User: The target is a predicted transcriptional regulator from Thermoanaerobacteraceae.

Target sequence: MNSVGERIRYARKKNNLTIPALSKLTGLSPGNLSDLENNKSMPSSNALIKLKNALNVSIDWLLTGEMPSEVKEEEEKYSVDKSEDLLLKAIKELPEERKRDIEGYVKVCLNTTDLEKYFEEKN

Starting nanobody, numbered sequentially along the chain: EVQLVESGGGLVQPGRSLTLSCAASGSISNINAVGWYRQAPGKQRELVAAINPSGTYYADSVKGRFTISRDNAKNSIYLQMNSLRPEDTALYYCARIGGPRDNYHYWGQGTQVTVSS

The predicted pose of the binder on its target:
Amino acid sequence: MNSVGERIRYARKKNNLTIPALSKLTGLSPGNLSDLENNKSMPSSNALIKLKNALNVSIDWLLTGEMPSEVKEEEEKYSVDKSEDLLLKAIKELPEERKRDIEGYVKVCLNTTDLEKYFEEKN
Amino acid sequence: EVQLVESGGGLVQPGRSLTLSCAASGSISNINAVGWYRQAPGKQRELVAAINPSGTYYADSVKGRFTISRDNAKNSIYLQMNSLRPEDTALYYCARIGGPRDNYHYWGQGTQVTVSS
Repeated sequence: MNSVGERIRYARKKNNLTIPALSKLTGLSPGNLSDLENNKSMPSSNALIKLKNALNVSIDWLLTGEMPSEVKEEEEKYSVDKSEDLLLKAIKELPEERKRDIEGYVKVCLNTTDLEKYFEEKN
Repeated sequence: EVQLVESGGGLVQPGRSLTLSCAASGSISNINAVGWYRQAPGKQRELVAAINPSGTYYADSVKGRFTISRDNAKNSIYLQMNSLRPEDTALYYCARIGGPRDNYHYWGQGTQVTVSS
């Protein structure tokens, strides 16, 4: 997807929304939404906020096609491949006691002090 | 991750009413938009109704008969379906619009509504 309009359309269709539906959820007119999706205009800052909220996407992604490059990935973003994703899913299926055991084992194996600095997660 | 679980479907005669419920596993106060979708055999899944702070949307086929509502205190979204018709027969799903962060829209099991004499 190479344009703001294409990303708006993609997000809309991903949610099975028609233009009238998105119009109701954003308060933007159907004509405005059509123009935005066809790159006939750029969204105003108000339109970006409405689109972000209704479609649950970031304004950065709408405008650039890129996710924010910063620390947010450590908290919510996981750009792992499929095999690592499967391992994480399997760990999530374990009882909480076992999850704690696994975390403890990893910290021991990595000799801990580096984890605290590595995570930068103090607060 | 708040999970949404549908219930309240069943077999009803034409002209009758049903209320579908969409119960959340956690607080829904942070969810902006929620939709009720349906999929009949051999048809594509379609949005039936949606609600967010800006307003409500209804598909033309259900306008005037269906009402979507949201109760943050009960962590629930409802679809009141009045004057049911055989063509309303479908598997009904509720879903957060915009779904999980991976832009992937997970569908639950749904709740079956069958309108037949």

Expert: All structures and outcomes here are computed, with each verdict resting on a predicted interface score and not on an experiment.

User: What does Ile97Thr do in CDR3, where isoleucine rests against target Asn15 and Leu17?

Expert: It is far inferior to the starting design by the score. No reliable pose emerges, perhaps because the smaller, polar threonine cannot cover that patch.

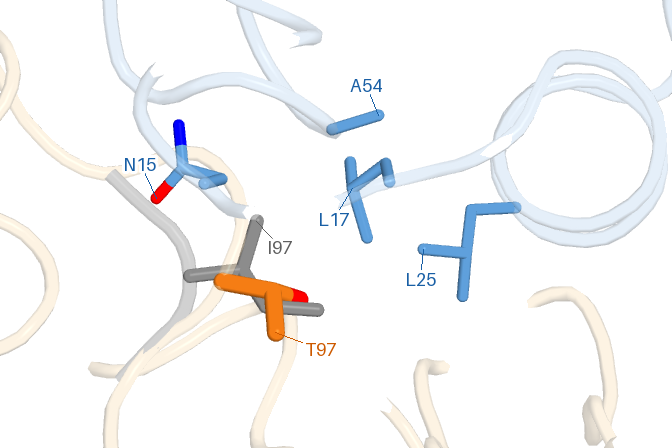
Ile97Thr overlaid on the earlier pose, with the old side chain gray, the new one orange and target residues, including Asn15 and Leu17, blue. Here and below, any dashes link polar atoms that lie close in one sampled model; some don't hold up in repeat predictions, and the text doesn't count them.

User: What about Ser54Asn in CDR2 with Gly98Asn and His105Asn in CDR3? Ser54 grazes target Lys24 and Leu25, while His105 and the Gly98 backbone hydrogen-bond to target Asn15.

Expert: This set is superior by the score and becomes the working design. Asn54 bonds to the target's Lys24 backbone and lies against Leu25, Asn98 keeps the backbone bond, and Asn105 has no stable partner. Binder Ile97 also gains target Leu55, and binder Arg101 gains Met67. Asn54's longer reach may help, but no mutation is isolated.

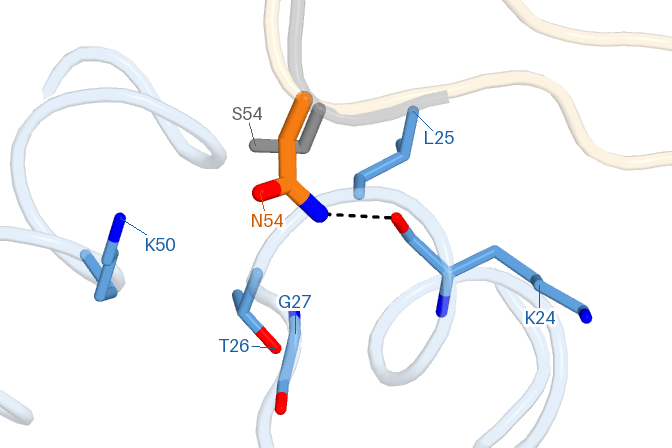
Ser54Asn beside target Lys24 and Leu25.

User: Ile97 now touches target Asn15, Leu17 and Leu55. How does Ile97Tyr fare?

Expert: By the score it is far inferior, with no trustworthy pose. The ring is probably too bulky for a site that suits isoleucine.

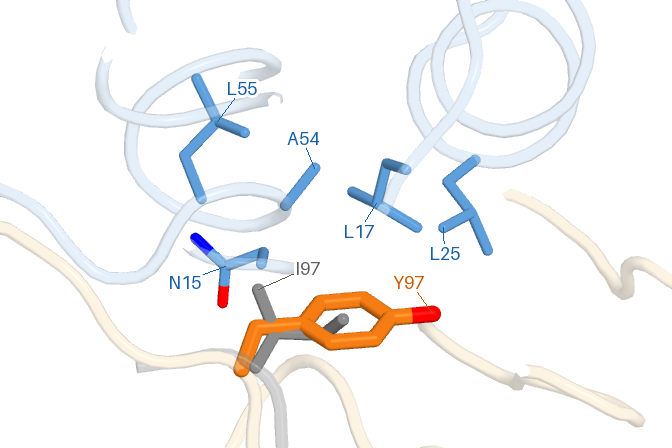
Ile97Tyr with target Asn15, Leu17 and Leu55.

User: And Gly55Gln in CDR2 with Gly99Tyr and Pro100Ile in CDR3? On the target, Gly55 brushes Lys24 and Leu25, Gly99 bonds through its backbone to Lys14, and Pro100 meets Tyr10, Val57 and Trp61.

Expert: The result is far inferior, and the binder's placement becomes uncertain. Replacing glycines and a proline may distort the loops.

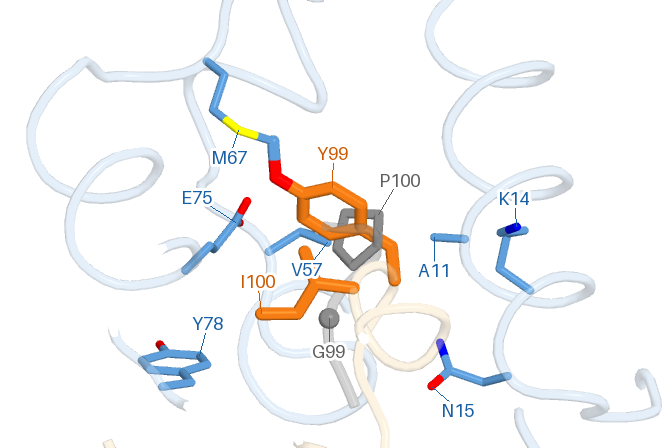
Gly99Tyr and Pro100Ile with target Lys14, Asn15 and Val57.

User: In CDR2, Asn52 sits against target Leu25 and hydrogen-bonds to its backbone. What does Asn52Met give?

Expert: A far inferior score, without a dependable pose. Methionine is longer and its side chain cannot donate that bond, either of which could matter.

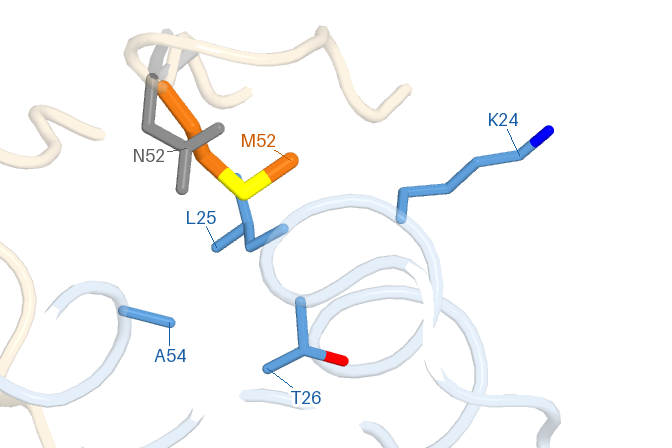
Asn52Met overlaid on the earlier pose near target Leu25.

User: Suppose Ile51Met in CDR2 joins Asn54Met and Ile97Gln. Ile51 skims target Leu25, Asn54 bonds to the target's Lys24 backbone, and Ile97 covers the patch around target Leu17.

Expert: Together they score as far inferior. Met51 still skims Leu25, Met54 loses the bond, and Gln97 turns to the target's Asn53 and Ala54 backbones and Asn56. These new polar contacts apparently fail to replace what is lost.

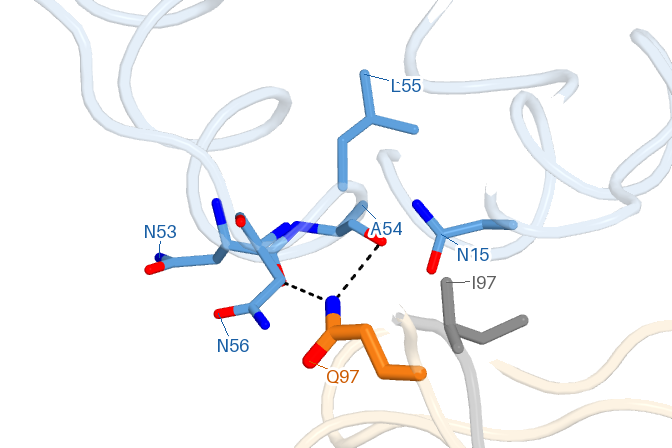
Ile97Gln near target Asn53, Ala54 and Asn56, with the old binder overlaid on the new pose.

User: How about Asn52Thr with Gly99Tyr, at the positions bonding to target Leu25 and Lys14?

Expert: The pair is far inferior by the score and yields no convincing pose. Threonine's branching or tyrosine's bulk could be responsible.

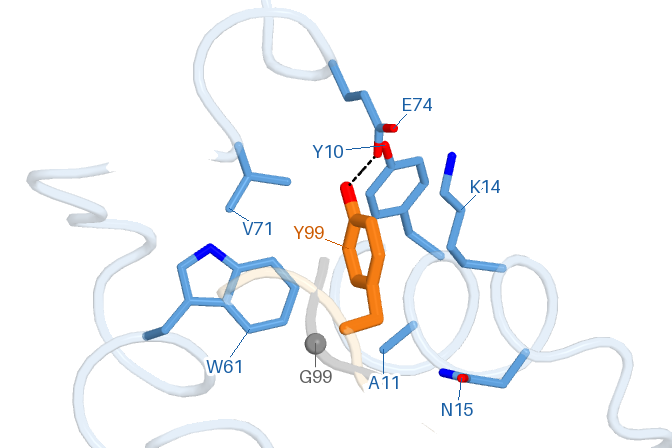
Gly99Tyr with target Tyr10, Lys14 and Trp61.

User: What of Asn32Asp in CDR1, Asn52Ser, and Tyr104Arg in CDR3? Asn32 grazes target Asn53, Asn52 bonds to target Leu25, and Tyr104 has no lasting contact.

Expert: This round is far inferior by the score. Asp32 and Arg104 have no steady partners, while Ser52 preserves the Leu25 contacts. Binder Ala33 gains target Ala54, and binder Asn54 moves to the target's Leu25 backbone and Thr26. These contacts do not explain the drop.

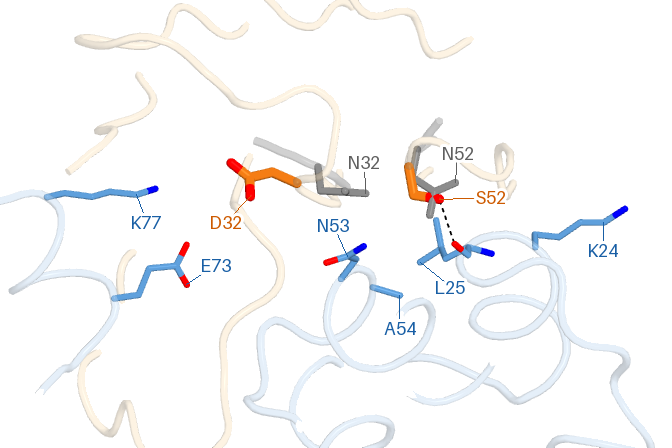
Asn52Ser and Asn32Asp with target Leu25, Asn53 and Ala54.

User: And Asn32Asp alone, beside target Asn53?

Expert: The score is essentially level, so the working design stays. Asp32 also grazes Asn53, suggesting that this edge tolerates the charge.

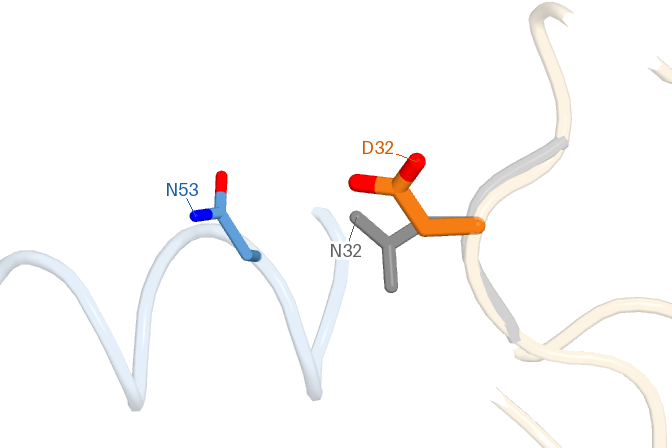
Asn32Asp near target Asn53, with the old binder overlaid on the new pose.

User: What happens with Asn52Phe, at the contact with target Leu25?

Expert: It proves far inferior, leaving no reliable pose. Like methionine, phenylalanine probably crowds the site while removing the hydrogen bond.

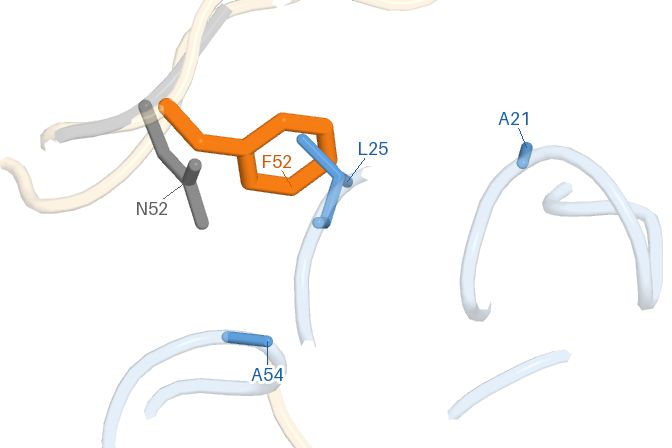
Asn52Phe overlaid on the earlier pose near target Ala21, Leu25 and Ala54.

User: Take Asn52Ser with Pro100Asn. Asn52 holds target Leu25, and Pro100 lies against target Tyr10, Val57 and Trp61.

Expert: The score rates this superior, and both mutations carry forward. Ser52 keeps the Leu25 contacts, and the Asn100 backbone bonds to target Lys14. Binder Ala33 and Asn54 rearrange as in the earlier serine variant, while framework Tyr37 loses target Asn16. CDR3 may settle better without this proline, though neither mutation is tested alone.

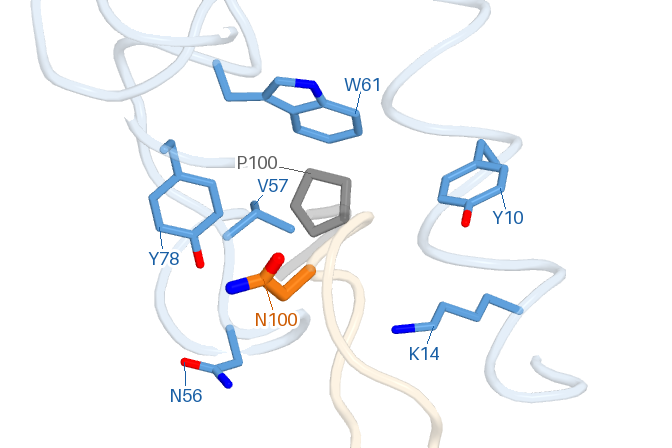
Pro100Asn with target Tyr10, Lys14 and Trp61.

User: What follows from Asn32Pro, Ser52Asn and Asn100Ser? The current residues contact target Asn53, Leu25 and Lys14, respectively.

Expert: That combination is inferior by the score. Positions 52 and 100 keep their bonds, but Pro32 only brushes Asn53, binder Ala33 loses target Ala54, and binder Asn54 returns to target Lys24. Looser CDR1 packing may contribute.

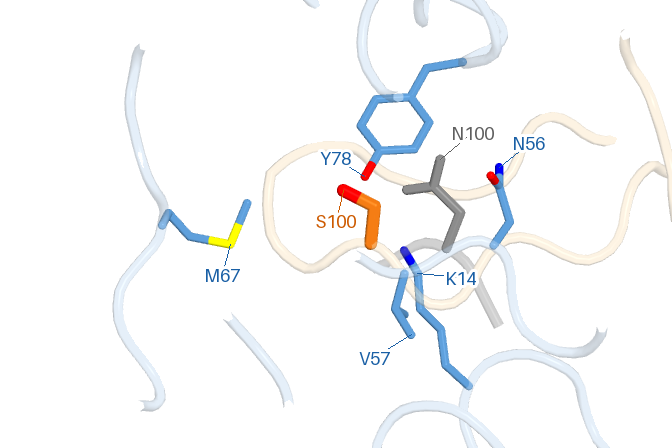
Asn100Ser with target Lys14, Asn56 and Val57.

User: Asn105 now hydrogen-bonds to target Lys14 and Asn15. How does Asn105Phe compare?

Expert: It scores as inferior. Phe105 merely grazes Asn15, and although CDR1 gains backbone bonds to target Asn56, binder Asn98 loses its bond there. A polar side chain seems better suited to position 105.

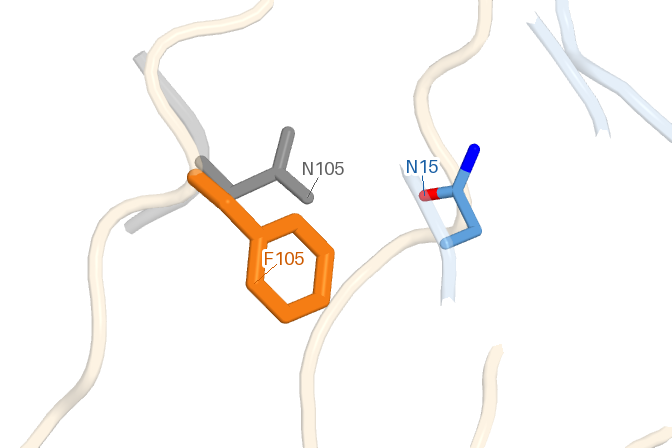
Asn105Phe near target Asn15, with the old binder overlaid on the new pose.

User: And Gly99Gln, now that Gly99 pairs backbone to backbone with target Leu55?

Expert: The variant is far inferior by the score. The pose shifts, Gln99 only skims target Asn15, and binder Tyr37 loses its hold on that residue. The close backbone approach probably needs glycine's small size or flexibility.

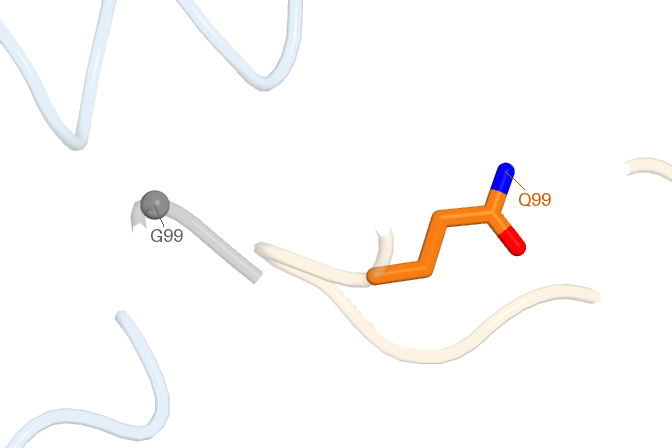
Gly99Gln, with the old binder overlaid on the new pose and no target residue close enough to draw.

User: What about reverting with Asn98Gly? Asn98 bonds to target Lys14 and Asn15 through its backbone, and to Asn56 through its side chain.

Expert: Reverting gives an inferior score. Gly98 keeps only the Asn15 bond, and the pose shifts, pulling binder Tyr37 off Asn15. The asparagine likely helps anchor the loop.

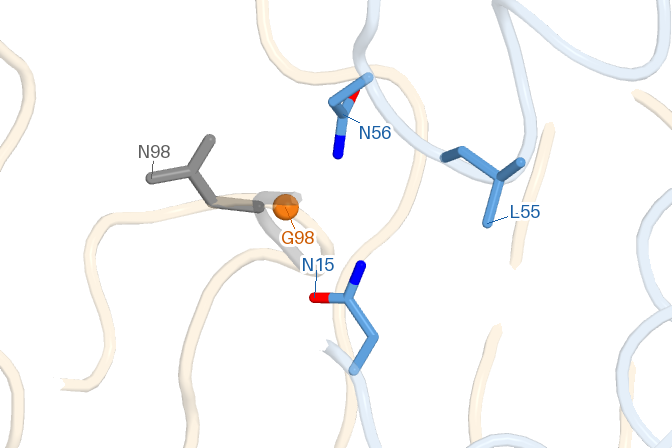
Asn98Gly near target Asn15, Leu55 and Asn56, with the old binder overlaid on the new pose.

User: Consider Asn54Ile, Tyr57Leu and Gly99Leu. On the target, Asn54 bonds to Leu25 and Lys50, CDR2's Tyr57 covers Pro20, Ala21 and Lys24, and Gly99 pairs with Leu55.

Expert: These are far inferior by the score, with no credible pose. Lost hydrogen bonds, a missing ring and crowding at position 99 are all plausible causes.

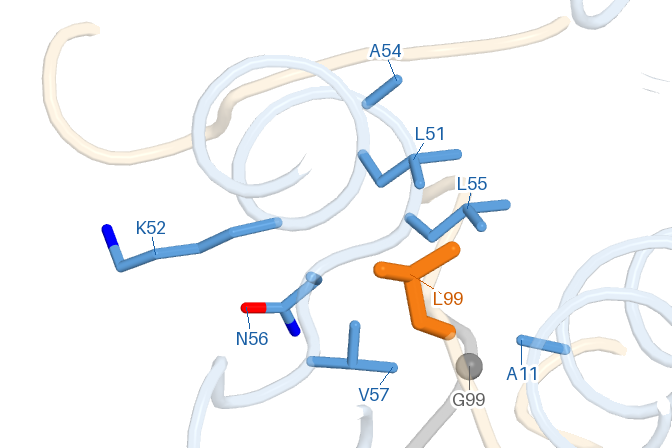
Gly99Leu overlaid on the earlier pose near target Leu55 and Asn56.

User: How do Ser52Asn, Asn54Asp and Asn100Gly do? Ser52 and Asn54 bond to the target's Leu25 backbone, Asn54 also to Lys50, and Asn100 to Lys14.

Expert: They come out far inferior. Positions 52 and 100 keep their bonds, and Asp54 forms a salt bridge with Lys50, but its side chain cannot donate to the Leu25 backbone. CDR3 also loses contacts with target Asn56, Tyr10 and Lys14. These losses may outweigh the charge pair.

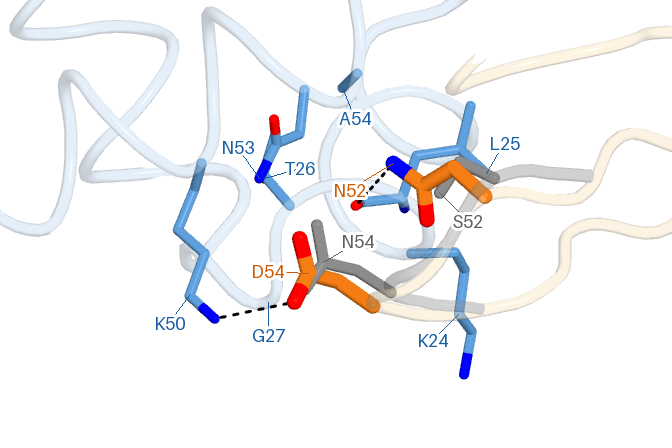
Asn54Asp and Ser52Asn with target Leu25, Thr26 and Lys50.

User: What does Tyr57Arg do, where the ring lies on target Pro20, Ala21 and Lys24?

Expert: Its score is far inferior, and no pose is dependable. Arginine likely fits this mostly nonpolar surface poorly and brings positive charge near Lys24.

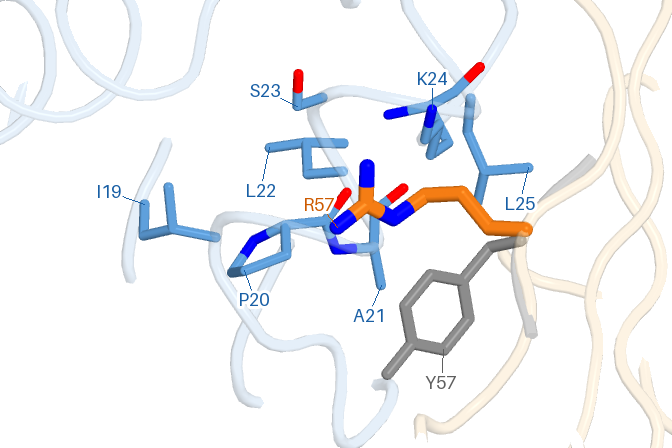
Tyr57Arg overlaid on the earlier pose near target Pro20, Ala21 and Lys24.

User: And Arg101Pro in CDR3, where arginine leans on target Tyr10?

Expert: This is superior by the score and becomes the working design. Pro101 nestles against target Tyr10, Trp61 and Met67, although binder Asn105 loses its bond to the Lys14 backbone. Proline's compact ring probably suits this hydrophobic cluster and may stiffen the loop.

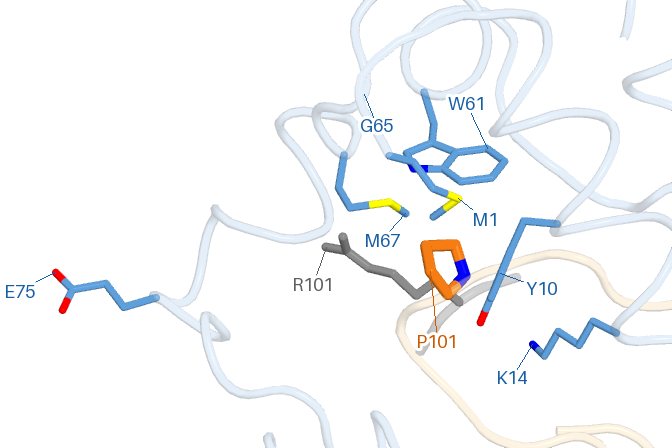
Arg101Pro with target Tyr10, Trp61 and Met67.

User: Which design is best overall?

Expert: The one carrying Asn52Ser, Ser54Asn, Gly98Asn, Pro100Asn, Arg101Pro and His105Asn. It is far superior to the start by the score, and its interface is predicted with confidence.

Final sequence: EVQLVESGGGLVQPGRSLTLSCAASGSISNINAVGWYRQAPGKQRELVAAISPNGTYYADSVKGRFTISRDNAKNSIYLQMNSLRPEDTALYYCARINGNPDNYNYWGQGTQVTVSS

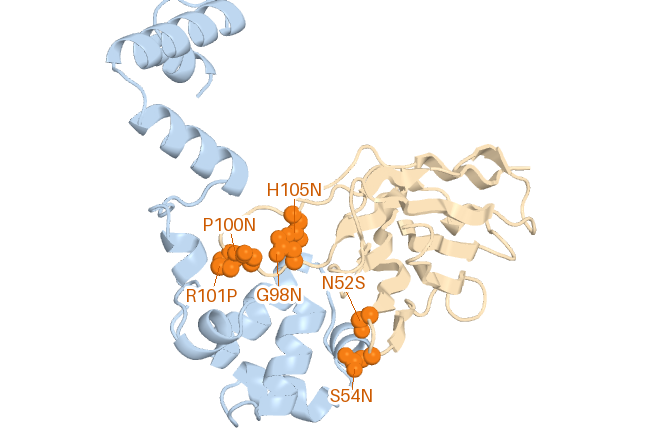
The final complex, with the target pale blue, the binder pale orange and side chains that differ from the start as orange spheres.

User: What does this target want from a binder?

Expert: The predictions favor closely fitted nonpolar contacts: binder Ile97 against target Leu17 and Leu55, Tyr57's ring over target Pro20, Ala21 and Lys24, and Pro101 against target Tyr10, Trp61 and Met67.

They also favor small hydrogen-bond donors at binder positions 52 and 54, facing the target's Leu25 backbone. In CDR3, Gly99 pairs with target Leu55, while Asn98, Asn105 and the backbone at position 100 form a polar network with target Lys14, Asn15 and Asn56, supported by framework Tyr37.

They disfavor bulk at binder positions 52 and 99, polar or aromatic replacements at 97, arginine at 57, glycine at 98 and phenylalanine at 105.